# Changing a nanobody's interface with anthranilate phosphoribosyltransferase

A methionine, set between a glycine and a phenylalanine in a loop, marked the site that this nanobody faced. The target was anthranilate phosphoribosyltransferase from Campylobacterales, and its sequence here may represent a single domain. All structures and effects on binding came from computation rather than experiment.

Target sequence: MEELDIIKRVFLLAIAKREEGESMQTTIESLVNTGMFDMNEAKQVLEELRASKHIVGDNLSMMGVMVANQAEQEFKQ

Starting nanobody, numbered sequentially rather than by an antibody scheme: QLQLVESGGGLVQAGGSMRLSCAASRNIINYILGWHRQAPGKQRELVAKIVDTKPSYADSVKGRFTISRDNTKNTVYLQMNSLKVEDTAVYYCAALNEVTLPQYWGQGTQVTVSS

A model of the two together, with the target as the first chain:
């Protein structure tokens, strides 16, 4: 399984923790509002996650959910 | 419960150099680390960030500022060269990873560049 960088893991976990009914656009805007990303960077990360099939449509794939769960467990320690 | 403490700010003449430090209370290896600044009356802006070993910079500071880190000291640095009056701001250290939304911030350090 290919290792994802920290940025992609941050994006996947943020998407996994979004509120019910929240769009992908709203989640990306929240990440940009942290000040660590601009919108072009955030859109590029999303495109890469879709290309790697961690995101399908507006939702995490099963693979995306697995990566988000693993990342959360590793960093809660 | 990551704590960040900035230091190294002060008064410097235009054209001068200054190095800021940000000491973290815990290991920072799995964090996206950044320096932000906020000038009076302006929005806080990202100046530099480092993801693992790869830095990136705002266009306004490219070639003048260098972000680095020392993982053995849990410290992030910002080397600022060729300083300009417009670099005057409070500089904040920030850290973000996949479980820390919203991200951690330090209290800031003032940098004043005089002409």
């Amino acid at each position: 399984m290919e290792e994802l960088d920290i940025i992609k893991r941050v994006f996947l976990l943020a998407i996994a923790k979004r509120e019910e009914g929240e769009s992908m656009q709203t989640t990306i805007e929240s990440l940009v509002n942290t000040g660590m990303f601009d919108m072009n960077e955030a859109k590029q990360v999303l495109e890469e996650l879709r290309a790697s099939k961690h995101i399908v449509g507006d939702n995490l794939s099963m693979m995306g959910v697995m990566v988000a769960n693993q990342a959360e467990q590793e960093f809660k320690q | 419960q990551l704590q960040l403490v900035e230091s190294g700010g002060g008064l410097v003449q235009a054209g001068g150099s200054m190095r800021l430090s940000c000491a973290a209370s815990r290991n920072i290896i799995n964090y996206i680390l950044g320096w932000h600044r906020q000038a009076p009356g302006k929005q806080r802006e990202l100046v530099a960030k480092i993801v693992d070993t790869k830095p990136s910079y705002a266009d306004s500071v490219k070639g003048r500022f260098t972000i680095s880190r020392d993982n053995t000291k849990n410290t992030v640095y910002l080397q600022m060269n060729s300083l300009k009056v417009e670099d005057t701001a409070v500089y904040y250290c920030a850290a973000l990873n996949e479980v820390t939304l919203p991200q951690y911030w330090g209290q800031g350090t003032q940098v004043t560049v005089s002409s």

In the starting model, that methionine, target M36, lay against binder L46 and L96, while binder K49 hydrogen-bonded to its backbone and formed a salt bridge with target E41. The target's helices added a hydrophobic surface that included I6, I7, V10 and F75. Each round changed the best design so far, called the reference, and was compared with it.

Round 1. G34L, in the binder's CDR1, made predicted affinity fall sharply. The glycine had only grazed target M36, and with leucine the nanobody could not be placed reliably on the target. Glycine has no side chain, so a plausible explanation was that leucine needed room the site did not offer.

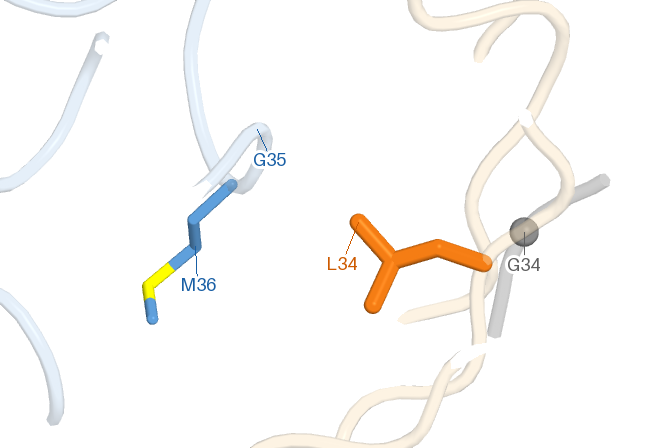
Binder change G34L is shown beside target G35 and M36, with the old residue in gray, the new one in orange and target residues in blue. Dashes in these pictures mark polar contacts in a single prediction; the text goes by what most predictions agree on, which may be fewer bonds.

Round 2. V99G, in CDR3, left predicted affinity about the same, and the reference kept its valine. That side chain had rested against target F75, whereas glycine merely brushed target L13. The valine's contact apparently added little, or its loss was offset by the loop's greater freedom.

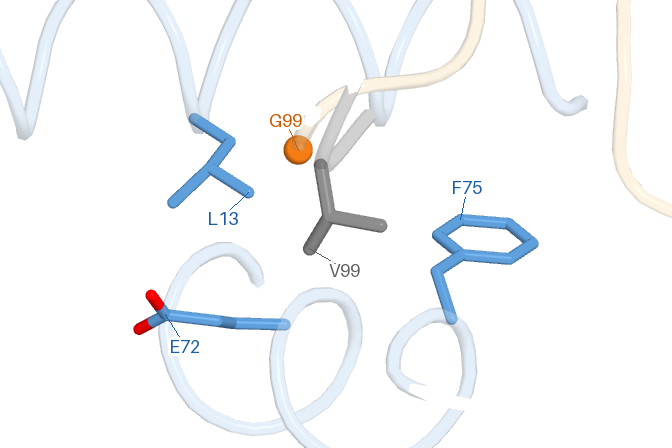
Binder change V99G is shown with target L13, E72 and F75.

Round 3. A95R, at the base of CDR3, was expected to reduce affinity greatly. Alanine had made only marginal contact with target M36, and the arginine variant gave no dependable complex. A long, charged side chain was probably hard to accommodate so close to the nonpolar methionine.

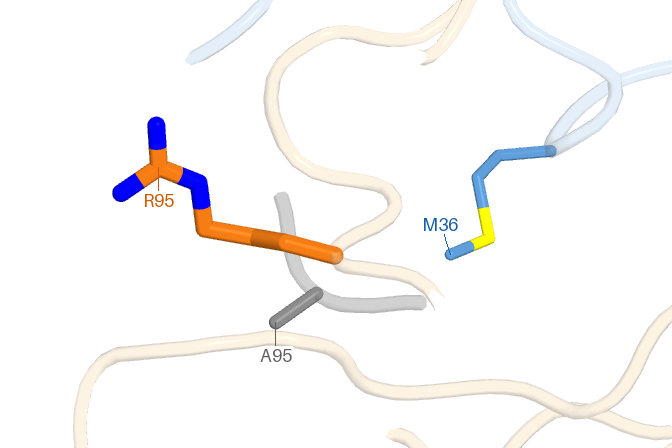
The A95R variant is laid onto the earlier design's pose, beside target M36.

Round 4. With N30V in CDR1, predicted affinity fell. Asparagine and valine both lay against target F75, so the contacts did not explain the loss. Putting a hydrophobic residue beside an aromatic ring was not enough to improve the design.

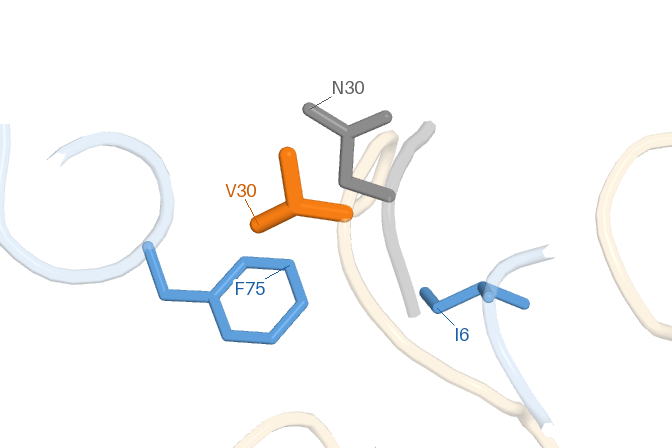
Binder change N30V appears with target I6 and F75.

Round 5. N97D and E98Q were made together in CDR3, and predicted affinity rose. Binder N97 had lightly touched target V10 and F75, while D97 had no lasting contact. At position 98, glutamate had met target V10 and L13, and glutamine met V10 and F75. Elsewhere, binder N30 gained a hydrogen bond to the backbone of target F75, binder D52 reached target I6, and binder I32 traded target I6 and I7 for M36. Moving the negative charge off a hydrophobic patch may have helped, but neither change could be credited alone. Both entered the reference.

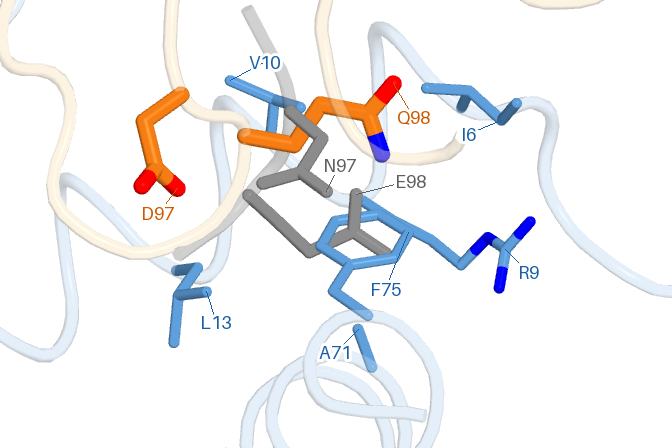
Binder changes N97D and E98Q are shown among target I6, R9, V10, L13, A71 and F75.

Round 6. Q98L was expected to leave affinity essentially unchanged. Leucine kept glutamine's contacts with target V10 and F75 and added target I6, while binder N30 gained a hydrogen bond to the backbone of target Q77. The position seemed to accept either uncharged side chain, but the added contacts brought no clear benefit, and glutamine stayed.

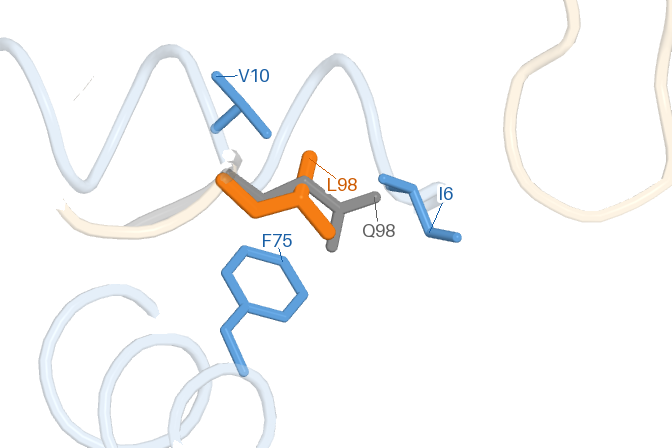
Binder change Q98L is drawn with target I6, V10 and F75.

Round 7. When G34F put an aromatic ring into CDR1, predicted affinity fell steeply. Glycine's faint contact with target M36 gave way to a model with no trustworthy binding arrangement. As with leucine, the likely cause was crowding, either against the target loop or within the nanobody itself.

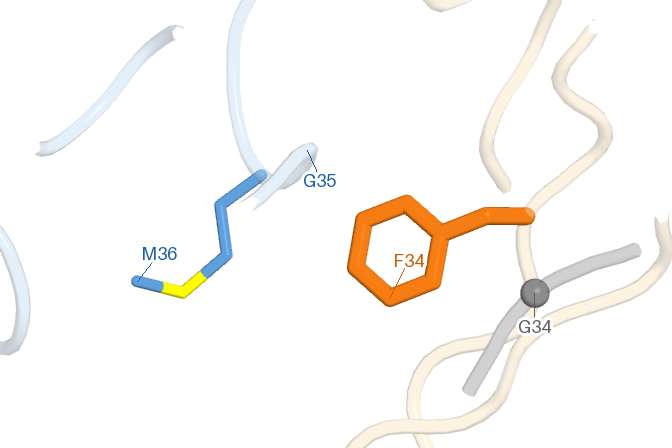
Binder change G34F is shown next to target G35 and M36.

Round 8. L96P, in CDR3, was expected to reduce affinity. Leucine had spanned target T34, M36 and F37, but proline reached only M36. Binder I32 regained target I6, while binder N30 lost its hydrogen bond to target F75, and binder K49 and D52 lost their packing against target M36 and I6, respectively. Proline's compact ring probably covered the loop less well, and its restricted backbone may have shifted neighboring contacts.

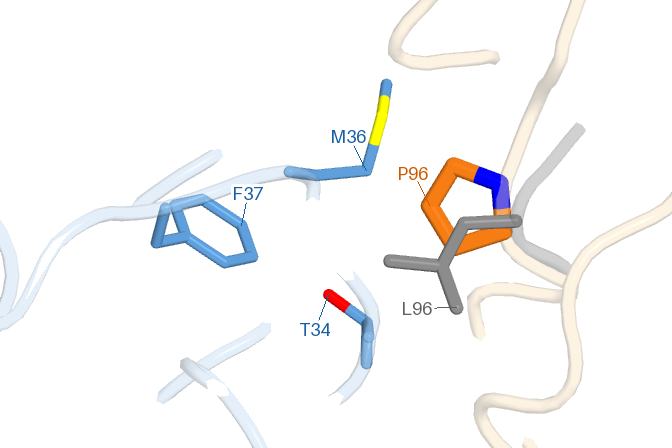
Binder change L96P appears beside target T34, M36 and F37.

Round 9. Predicted affinity fell when Q98E and Q103A were combined in CDR3. Glutamate retained target V10 and F75 and added I6. Binder Q103 had touched target T34 and M36 and hydrogen-bonded to the T34 backbone, whereas alanine kept only the packing against T34. Binder K49 also stopped packing against target M36. The cost could have come from a charge on a nonpolar surface, from the smaller side chain at 103, or from both.

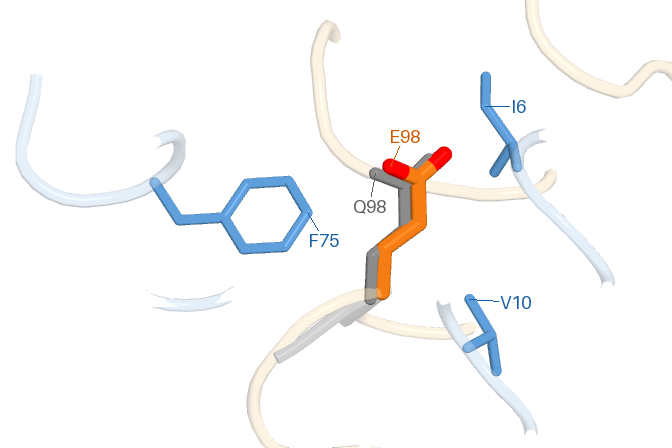
Binder change Q98E is shown with target I6, V10 and F75.

Round 10. V51L, in CDR2, brought a large fall in predicted affinity. Valine had nestled against target I6 and I7, and the leucine variant had no convincing docked position. Leucine is also hydrophobic, but it is longer and branches farther from the backbone, which suggested that shape mattered here.

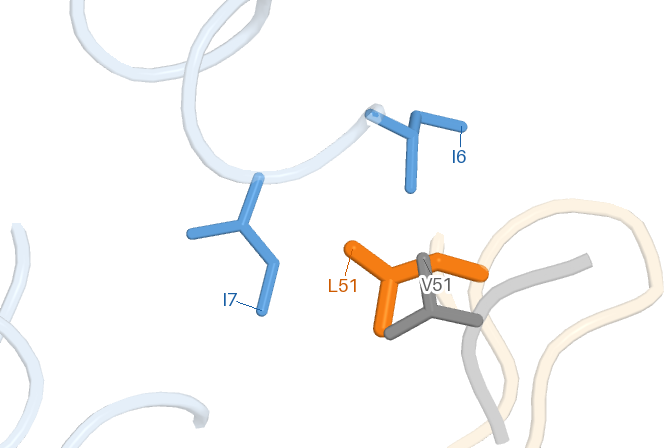
Binder change V51L is drawn beside target I6 and I7.

Round 11. L96R, in CDR3, was expected to reduce affinity severely. Where leucine had covered target T34, M36 and F37, arginine yielded no reliable complex. Burying its charge against this largely nonpolar loop would probably have meant shedding water without gaining a partner.

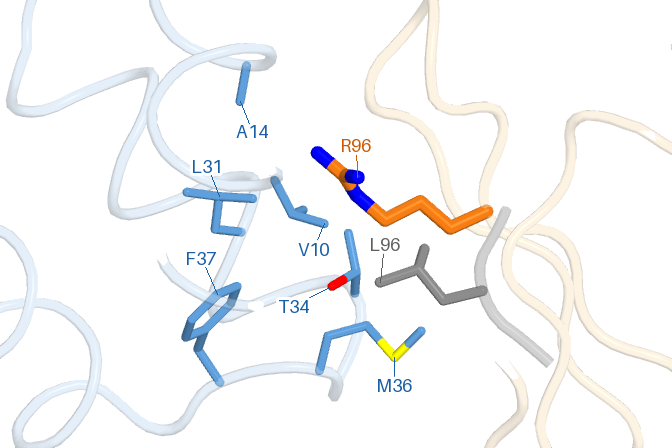
Binder change L96R is shown among target V10, A14, L31, T34, M36 and F37.

Round 12. After I32N in CDR1, predicted affinity fell far below that of the reference. Isoleucine had leaned on target M36, and with asparagine the binding geometry became uncertain. The two residues are not far apart in size, so the loss of hydrophobic character was the likelier cause.

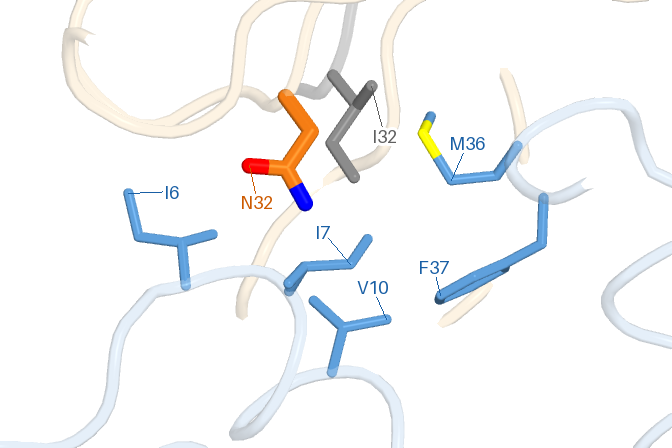
Binder change I32N appears with target I6, I7, V10, M36 and F37.

Round 13. V99A, in CDR3, was expected to enhance affinity, and it was carried forward. In the reference, valine had touched target F75 and K76, and its backbone had hydrogen-bonded to target K17. Alanine kept all but the K76 contact, and binder N30 gained a hydrogen bond to the backbone of target Q77. That bond had appeared without benefit in round 6, so it was an incomplete explanation. Alanine may have eased the fit while preserving the F75 contact that glycine had lost in the starting design.

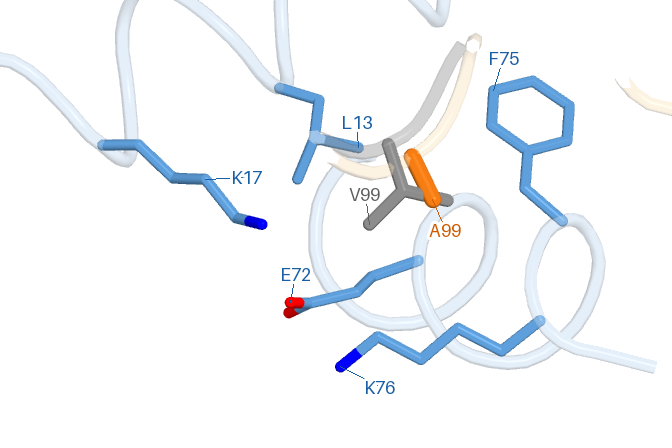
Binder change V99A is shown with target L13, K17, E72, F75 and K76.

Round 14. I32K placed a lysine in CDR1, and predicted affinity fell sharply. Isoleucine had sat against target M36, but no credible bound arrangement emerged for lysine. Together with the asparagine result, this suggested that the position needed a nonpolar side chain.

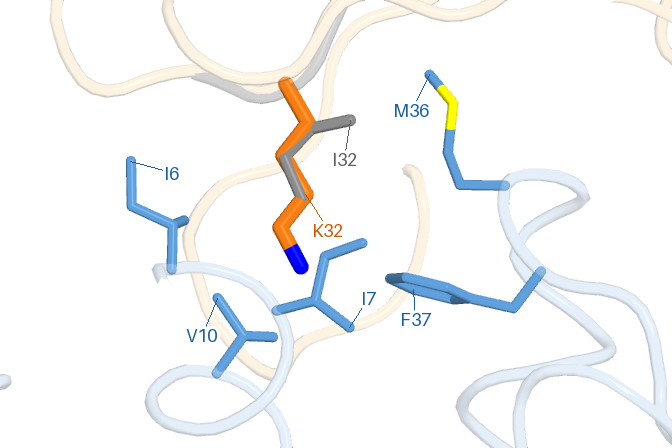
The I32K variant is laid onto the earlier design's pose, with target I6, I7, V10, M36 and F37.

Round 15. G34M in CDR1, paired with T100E in CDR3, was expected to reduce affinity greatly. The glycine had skimmed target M36 and the threonine had skimmed target K17, and the variant could not be positioned with confidence. Methionine was the stronger suspect, given the earlier bulky residues at binder position 34, but the effect of T100E was not isolated.

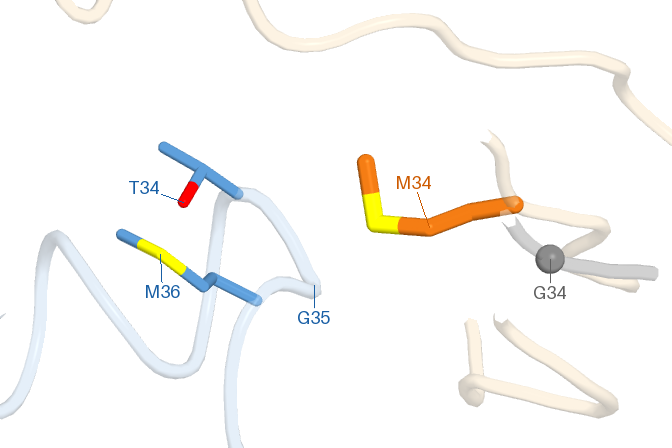
Binder change G34M is drawn next to target T34, G35 and M36.

Round 16. With Q103V in CDR3, predicted affinity rose, and the variant became the reference. Valine stayed against target T34 but gave up glutamine's hydrogen bond to that residue's backbone and its contact with target M36. The packing of binder K49 against target M36 and the backbone hydrogen bond from binder A99 to target K17 also disappeared. These losses did not account for the gain. Valine may have suited threonine's methyl group, or cost less to immobilize than a flexible glutamine.

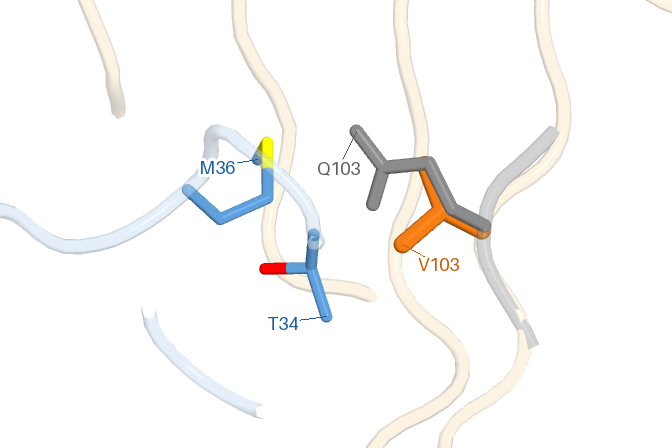
Binder change Q103V is shown beside target T34 and M36.

Round 17. V51M, in CDR2, was expected to reduce affinity. Methionine met target I6 and I7 as valine had, and the binder K49 and A99 contacts lost in the previous round returned. However, binder D52 and Q98 lost the contacts they had with target I6 in the reference, and binder A99 lost its renewed contact with target K76. The longer side chain may have nudged the interface, with its flexibility making it less disruptive than leucine.

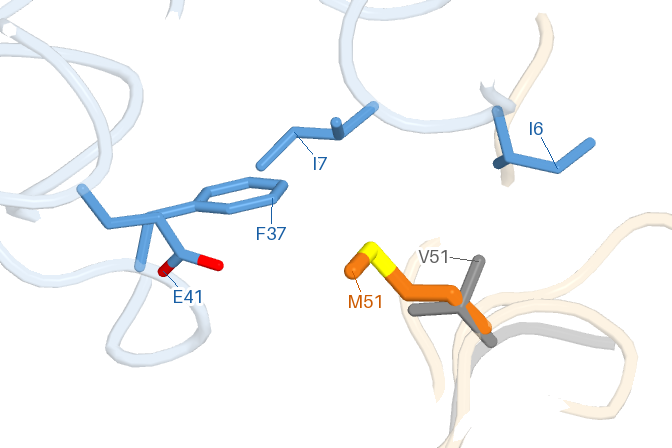
Binder change V51M appears with target I6, I7, F37 and E41.

The best design was the reference from round 16, which carried N97D, E98Q, V99A and Q103V. Its predicted affinity was far above that of the starting nanobody, and its interface was modelled with confidence.

Final sequence: QLQLVESGGGLVQAGGSMRLSCAASRNIINYILGWHRQAPGKQRELVAKIVDTKPSYADSVKGRFTISRDNTKNTVYLQMNSLKVEDTAVYYCAALDQATLPVYWGQGTQVTVSS

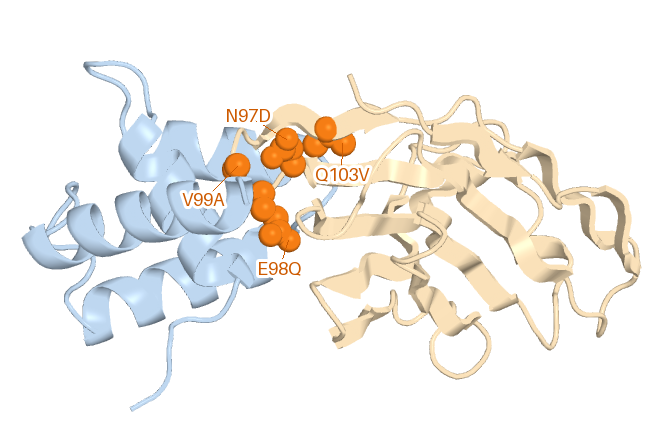
The whole final complex is shown with the target in pale blue, the binder in pale orange and the side chains that differ from the start as orange spheres.

Overall, the predictions favored a close, nonpolar fit around the target's M36 loop, supplied by binder I32 and L96, with V103 against target T34. Polar contacts bordered this core: binder H36 and K49 hydrogen-bonded to the backbone of target G35 and M36, and K49 paired with target E41, although neither binder residue was varied. On the target's helices, the predictions favored a compact valine at binder position 51 against I6 and I7, uncharged glutamine or leucine at 98 (alongside D97) against I6, V10 and F75, and a small alanine at 99 against F75 and K76. Asparagine, which hydrogen-bonded to the backbone of target F75 and Q77, was preferred to valine at binder position 30. The binder features that the predictions disfavored were bulk at 34, arginine at 95, arginine or proline at 96, polar or charged side chains at 32, and longer side chains at 51.